# Nanobody recognition of a bacterial septum formation initiator family protein

The site on this septum formation initiator family protein poses a problem of mixed chemistry. Aromatic and aliphatic side chains lie among charged residues and loops with available backbone groups. A binder must cover the nonpolar surface while finding partners for the polar groups it takes out of water.

Target sequence: MTTPPFAPPTDAELAVVSAQLGREARGVVGIAARCVCGNPTVVATLPRLSDGSPFPTFYYLTHPAAAAAMSTLEADHVMPELALLLDDEDVAAAYLRAHQAYLADRAQFGDVPEIAGVSAGGMPTRVKCLHALAGHALAAGEGVNPIGDEALRRSRWSAERCECVEPGAALGR

Starting nanobody: QVQLQESGGGLVQPGGSLRLSCAASGTDLRDLDLGWYRQAPGKERELVASILYDGSTYYAESVEGRFTISRDNVKNTLYLQMNSLKPEDTAMYYCRDLFADSWGQGTQVTVSS

The predicted pose of the binder on its target:
């Protein structure tokens, strides 16, 4: 379980994140989750862009194989199936708590009134983006985001079975 | 790199509507954090609206309630629907990945009698 505050990312870690994104990594306040090889899978990001504009996503999924796995689930129309899980009152309550935890984690990095009630991925009542929900689940650890956990389970992707292009690159090798 | 092309600008009267389009090549827009920016003469560029990969939206106060950002994943196109246009909306409009390093040519919107 990785929660704020985070250690600043190293130059090697930022280089890997930049390669994963296909652009220069910006606004990274920490590495929120890792592959078994040490490479980042999720980063935590500032809630404002450099120009001051709001940026709601706090746990950003950067790992290409994980992102591809979430995209596959979305293309296979898995999101409506996951949304049905919210009909269970216990799951809905857990999802509301996940939403509140997300907001609390982000608030540690700045007061951004424009997005105060907006977390990610459709929380607390909808399923709108599996990448965002998986990012939260990986960062917070199993048992926090019930929909993110289930998406990861159905995807068969795992940080414990490295699928990185350059394993261990974040360690400076 | 993502290549984005703006279109749909033009001359409209105050109170009119216009829909801007942003076509992508080389990438799937659904995975990007996207925004519409504008720059009026003599002013700095400003973010007008954004739609992030998780569906979260943001609107500048000056356009909230009048503009709507949307993404059509089938057409791989980003849109900005602009209603109730005012002369102050006159600007060059740009679509952009929020983290990109460069700007396109934009599309001009002019709201004038």
């Amino acid at each position: 379980m990785t929660t704020p505050p985070f250690a600043p990312p190293t130059d090697a870690e930022l280089a890997v994140v930049s390669a994963q994104l296909g652009r220069e990594a910006r606004g990274v306040v920490g590495i929120a989750a890792r592959c078994v090889c040490g490479n980042p899978t999720v980063v935590a990001t500032l809630p404002r862009l450099s120009d001051g504009s709001p940026f709601p996503t706090f746990y950003y999924l950067t790992h290409p194989a994980a992102a591809a796995a979430m995209s596959t689930l979305e293309a296979d129309h898995v999101m409506p199936e996951l949304a049905l899980l919210l009909d269970d009152e216990d799951v809905a309550a857990a999802y509301l708590r996940a939403h509140q935890a997300y907001l609390a984690d982000r608030a540690q990095f700045g007061d951004v009134p424009e997005i105060a009630g907006v977390s990610a991925g459709g929380m607390p009542t909808r399923v709108k983006c599996l990448h965002a929900l998986a990012g939260h689940a990986l960062a917070a650890g199993e048992g926090v985001n019930p929909i993110g956990d289930e998406a990861l389970r159905r995807s068969r992707w795992s940080a414990e079975r490295c699928e990185c292009v350059e394993p261990g690159a974040a360690l400076g090798r | 790199q993502v290549q984005l092309q703006e279109s749909g600008g033009g001359l409209v009267q105050p109170g009119g509507s216009l829909r801007l389009s942003c076509a992508a090549s080389g990438t799937d827009l659904r995975d990007l954090d996207l925004g519409w920016y504008r720059q009026a003469p003599g002013k700095e560029r400003e973010l007008v609206a954004s739609i992030l990969y998780d569906g979260s939206t943001y609107y500048a106060e000056s356009v909230e309630g009048r503009f709507t950002i949307s993404r059509d994943n089938v057409k791989n196109t980003l849109y900005l629907q602009m209603n109730s246009l005012k002369p102050e909306d006159t600007a060059m409009y740009y679509c952009r990945d929020l983290f990109a390093d460069s700007w396109g040519q934009g599309t001009q919107v002019t709201v004038s009698s």

All structures and binding outcomes here are computed predictions, and none has been measured. Residues are numbered sequentially along each chain, not by an antibody scheme.

In the starting model, the nanobody's CDR2 lies against target residues P54 to T57, Y60, C129 and H131, while CDR3 meets target R23, R26, L49 and F55. Each step mutates the current lead, initially the starting nanobody, and is compared with it.

## 1. R30S/F99P

The double mutation R30S/F99P underperforms badly in silico. In the starting design, CDR1 residue R30 forms a salt bridge with target E74. F99 in CDR3 rests against target R23, R26, L49 and F55 and makes a backbone hydrogen bond to R26. Serine removes the charge and proline the aromatic ring. The variant has no reliable pose, and this step cannot divide the loss between the mutations.

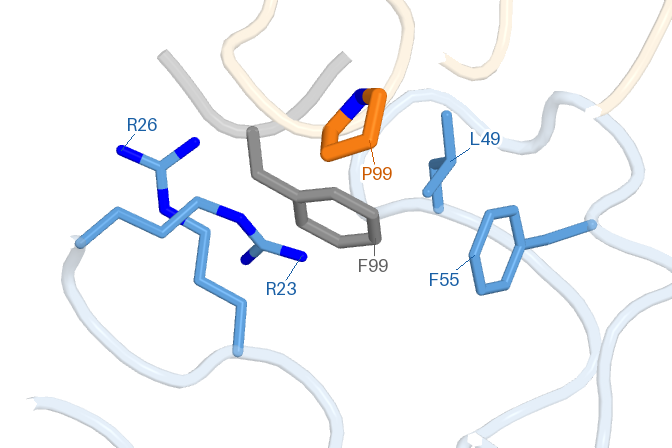
F99P is shown with the old side chain in gray, the new one in orange and target R23, R26, L49 and F55 in blue. In every panel, a dashed line is a polar contact in that particular model; the text goes by what most predictions agree on, which may be fewer bonds.

## 2. D54W

With D54W in CDR2, predicted affinity is higher. The aspartate hydrogen-bonds to target T57 and touches A120, C129 and A132, whereas the tryptophan lies against T57, Y60, C129 and H131. A broad indole plausibly suits these rings and the cysteine better than a carboxylate, which is costly to desolvate.

The pose also shifts. Binder D33 gains a salt bridge to target R23, framework Y37 reaches target D51, and binder Y58 meets target P56. Binder R30 loses its bridge to target E74, while binder D33 and L52 leave target F55 and P56, respectively. This variant becomes the current lead.

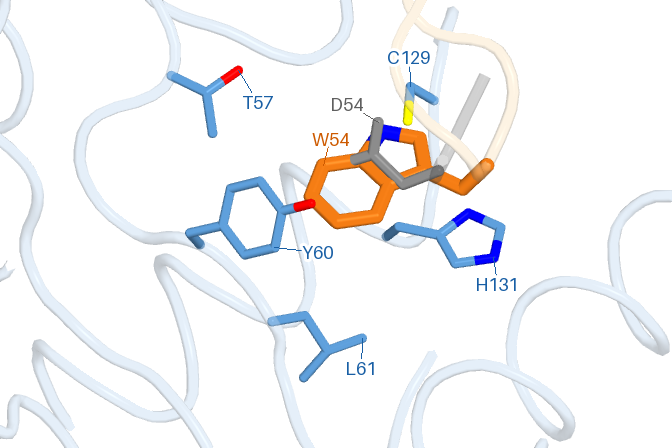
D54W is shown near target T57, Y60, C129 and H131, with the old binder laid onto the new pose.

## 3. D31I

D31I in CDR1 is predicted to be neutral. The aspartate has no persistent contact with the target, while the isoleucine variant forms a backbone hydrogen bond to target R23. The added bond brings no evident gain, perhaps because it only replaces one to water. The mutation is not kept at this step.

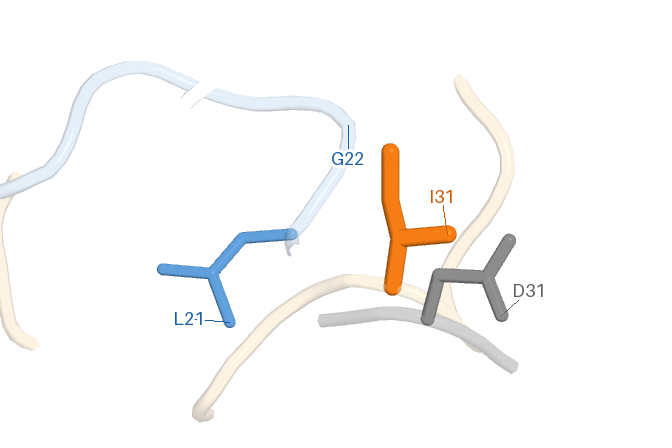
D31I is shown beside target L21 and G22.

## 4. R30S/Y53E

R30S/Y53E is inferior by the score. Neither arginine nor serine at binder position 30 holds a steady contact in this pose. Y53 in CDR2, however, lies against target Y60 and A67 and hydrogen-bonds to the backbone of L61, while glutamate only grazes Y60. Binder W54 picks up target A67, and binder Y37 slips off target D51. The lost tyrosine contacts are the likelier cause, although neither mutation is isolated.

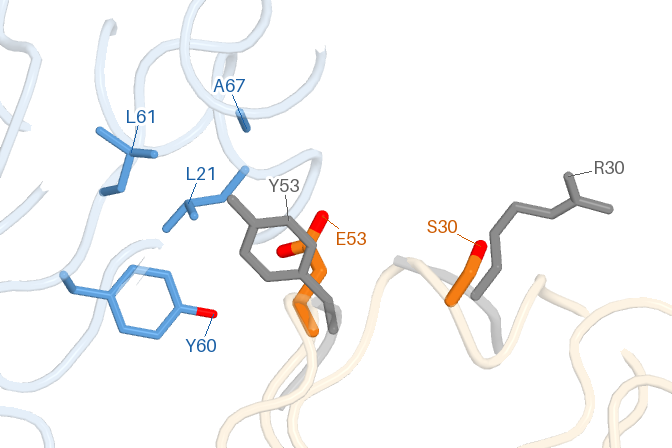
Y53E/R30S is shown with target L21, Y60, L61 and A67.

## 5. Y53R/W54D

Predicted affinity is lower for Y53R/W54D. Arginine gives up the tyrosine's contacts and hydrogen-bonds to the backbone of target L21, bringing its charge close to that of target R23. The restored aspartate touches target C129 and H131 but no longer covers T57 or Y60, and binder Y37 loses target D51. Repulsion may contribute, but undoing step 2 could by itself explain the decline.

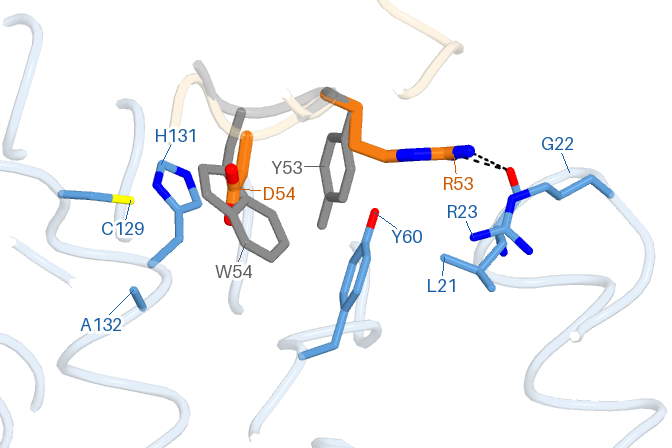
W54D/Y53R is shown with target L21, R23, Y60, C129 and H131.

## 6. F99P

On its own, F99P is predicted to be deleterious. Proline still touches target R26, but the contacts with R23, L49 and F55 disappear, as does the backbone hydrogen bond to R26. Proline offers less surface than phenylalanine, lacks an amide hydrogen and restricts the backbone, and any of these could matter. The mutation probably contributes to the loss in step 1 as well.

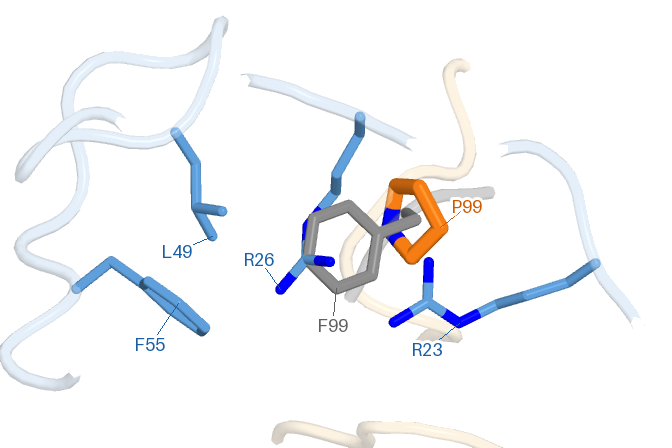
F99P is shown against target R23, R26, L49 and F55.

## 7. Y53E/Y58L

Y53E/Y58L proves far inferior by the score, and the complex cannot be modelled with confidence. Besides the Y53 contacts, it removes the ring of Y58, which in the current lead lies against target P54, P56 and I115. Aromatic faces pair well with proline rings, and a branched leucine may be a poor substitute. The drop exceeds that in step 4, which also includes Y53E, suggesting an added cost from Y58L.

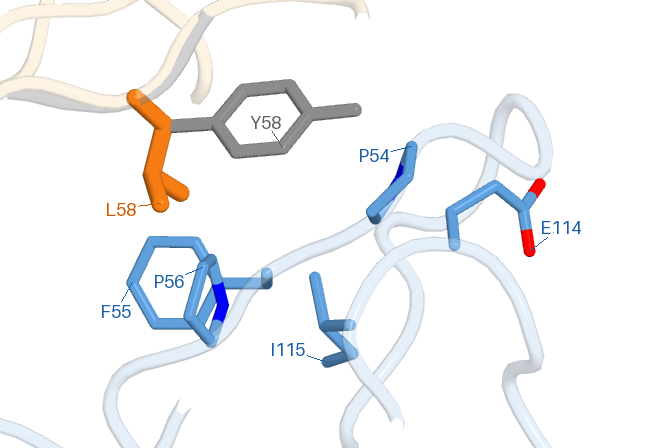
Y58L is shown near target P54, P56 and I115, with the variant laid onto the earlier design's pose.

## 8. L29V/W54D

For L29V/W54D, predicted affinity falls sharply. Neither leucine nor valine at CDR1 position 29 steadily touches the target, and D54 retains only target C129. The pose shifts, bringing binder D33, Y37 and Y53 to target F55, S53 and H131, respectively. Binder Y58 leaves target P56, and binder F99 loses both target R23 and its backbone bond to R26.

W54D alone would restore the starting sequence, whose deficit is smaller. L29V therefore seems to add a penalty, possibly through loop shape, that its own contacts do not explain.

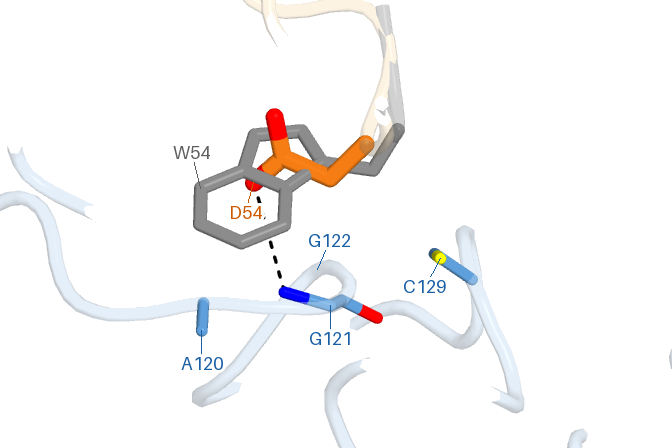
W54D is shown near target A120, G121, G122 and C129, with the old binder laid onto the new pose.

## 9. W54S

The single mutant W54S underperforms in silico. Serine touches only target H131, leaving T57, Y60 and C129. Binder Y53 and S56 take up contacts with target H131 and C129, respectively, while binder Y37 loses target D51. Since uncharged serine also falls short of tryptophan, the gain in step 2 probably reflects the indole's surface and not merely the removal of a charge.

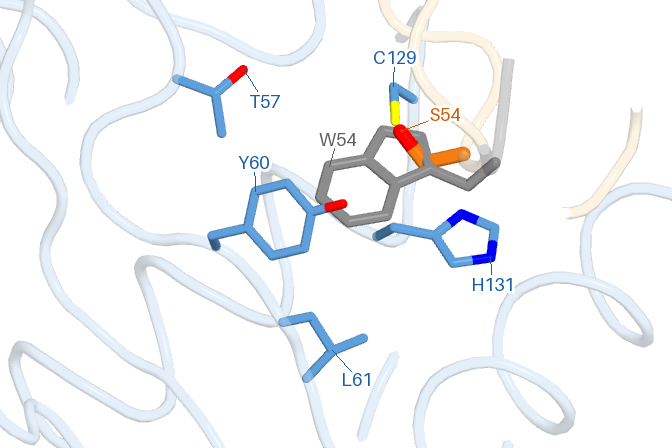
W54S is shown with target T57, Y60, L61, C129 and H131.

## 10. D33I/Y53R

D33I/Y53R is predicted to be strongly deleterious. In the current lead, CDR1 residue D33 forms a salt bridge with target R23 and both touches and hydrogen-bonds to target Y60. Isoleucine can make neither polar interaction, and arginine replaces the Y53 ring that also contacts target Y60. No dependable pose emerges, so the individual effects remain unresolved.

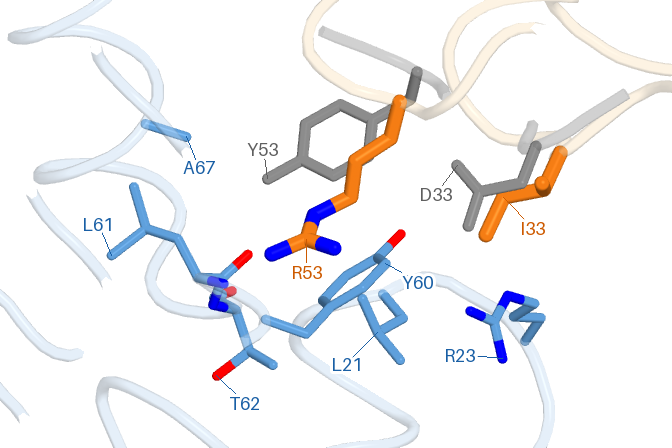
Y53R/D33I is shown near target R23, Y60, L61 and A67, with the variant laid onto the earlier design's pose.

## 11. R96I/A100T

The CDR3 pair R96I/A100T gives much lower predicted affinity and no credible placement of the nanobody. R96 forms a salt bridge with target D51 in the current lead, whereas A100 only brushes target R26. Losing the charge pair is the more obvious explanation, but threonine's branched side chain could also disturb the loop.

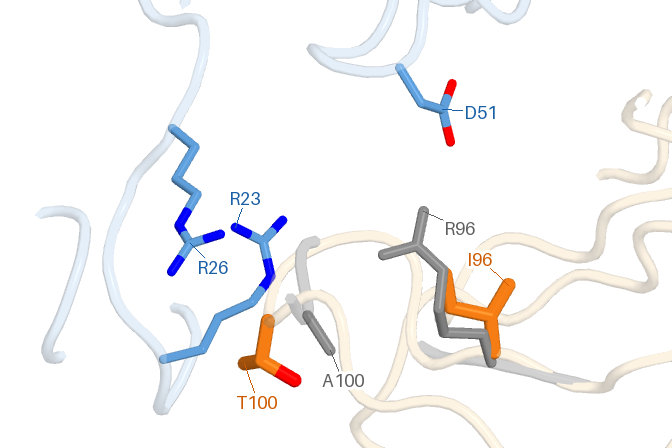
A100T/R96I is shown near target R23, R26 and D51, with the variant laid onto the earlier design's pose.

## 12. D33L

D33L alone is greatly inferior by the score and leaves the binding mode uncertain. Leucine branches at the same carbon as aspartate but cannot pair with target R23 or accept a hydrogen bond from target Y60. Together with step 10, this suggests that position 33 needs its polar interactions, despite the aromatic surface nearby.

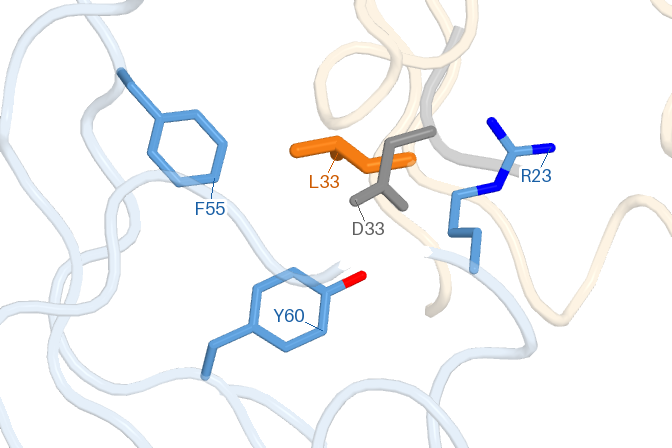
D33L is shown with target R23, F55 and Y60.

## 13. L29S/D31I

L29S/D31I outperforms the current lead in silico. Neither original CDR1 residue has a lasting contact with the target. Now S29 lightly touches target L21 and G22, while I31 packs against L21 and forms a hydrogen bond with it, backbone to backbone. Between them, binder R30 settles onto target G22 and R23.

Because D31I alone is neutral, the gain appears to need L29S, either by itself or in cooperation with the isoleucine. Serine may let the loop adopt a shape that leucine and valine disfavor. Both mutations are carried into the new lead.

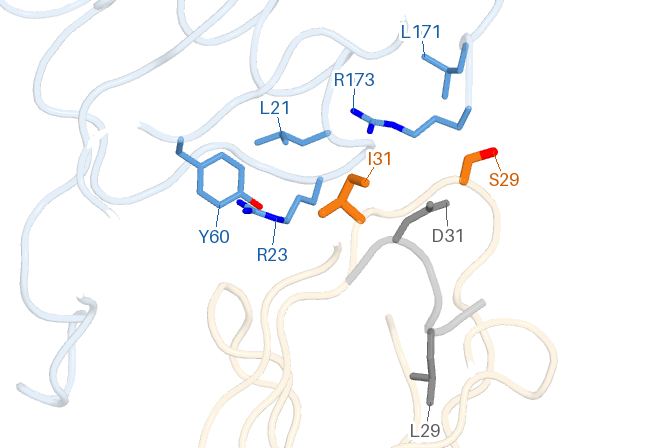
D31I/L29S is shown near target L21, R23 and Y60.

## 14. R30P

With R30P, predicted affinity drops steeply. The arginine lies against target G22 and R23 despite the nearby like charge, whereas proline makes no stable contact. Binder Y37 also loses target D51. Removing the possible repulsion does not compensate, perhaps because proline both sacrifices packing and constrains the backbone between S29 and I31.

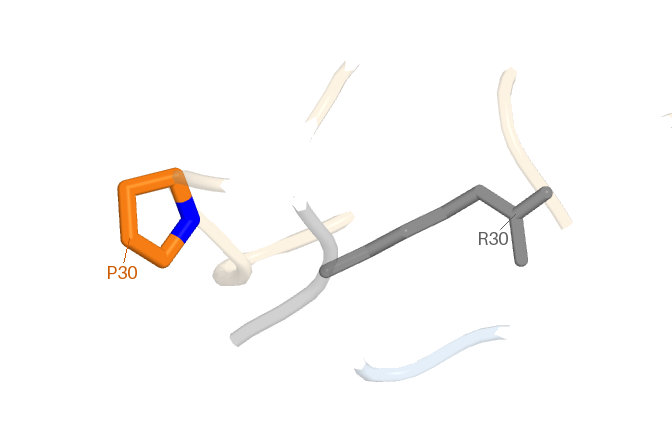
R30P is shown with the old binder laid onto the new pose and no target residue close enough to be drawn.

## 15. L52Y/L98G

L52Y/L98G underperforms by a wide margin in silico, without a trustworthy pose. In the current lead, L52 in CDR2 sits against target F55 and T57, and L98 in CDR3 meets target L49. Tyrosine may crowd the first site, while glycine removes the side chain from the second and loosens the loop. Either could account for the result.

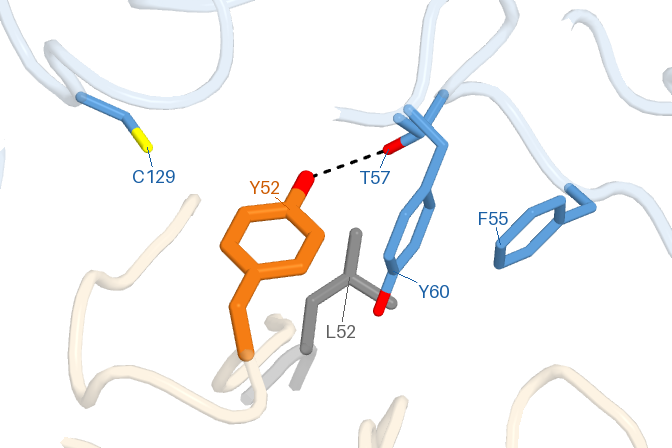
L52Y is shown near target F55, T57, Y60 and C129.

## What the target asks of a binder

The best design is the lead from step 13. It carries L29S/D31I/D54W, has a confidently modelled interface and is far superior to the starting nanobody by the score.

Final nanobody: QVQLQESGGGLVQPGGSLRLSCAASGTDSRILDLGWYRQAPGKERELVASILYWGSTYYAESVEGRFTISRDNVKNTLYLQMNSLKPEDTAMYYCRDLFADSWGQGTQVTVSS

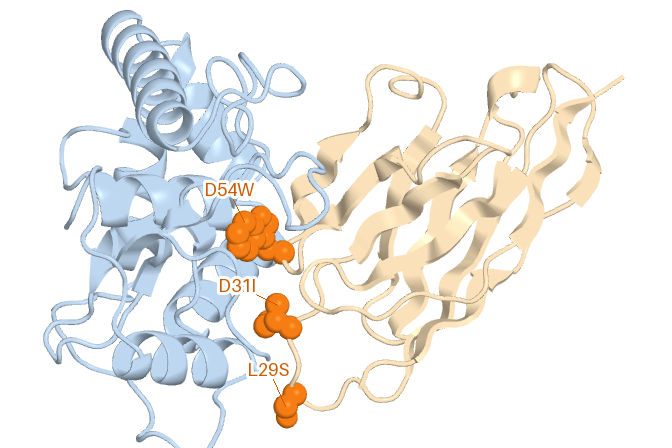
The final complex is shown with the target in pale blue, the binder in pale orange and side chains that differ from the start as orange spheres.

The predictions favor broad aromatic surfaces combined with specific polar partners. Single mutations support a tryptophan at binder position 54 over target T57, Y60, C129 and H131, a phenylalanine at 99 against target R23, L49 and F55, and an aspartate at 33 for target R23 and Y60. In CDR1, serine at 29 and isoleucine at 31 are favored together, flanking R30 as the loop meets target L21 to R23.

Evidence from paired mutations is less direct. It favors keeping the binder's tyrosines at 53 and 58, its leucines at 52 and 98, and the arginine at 96 opposite target D51. Binder Y37, L47 and D101 also contact the target in the model but are untested.

The predictions argue against small polar residues at binder position 54, aliphatic residues at 33, proline at 30 or 99 and, more tentatively, charged residues at 53 or valine at 29.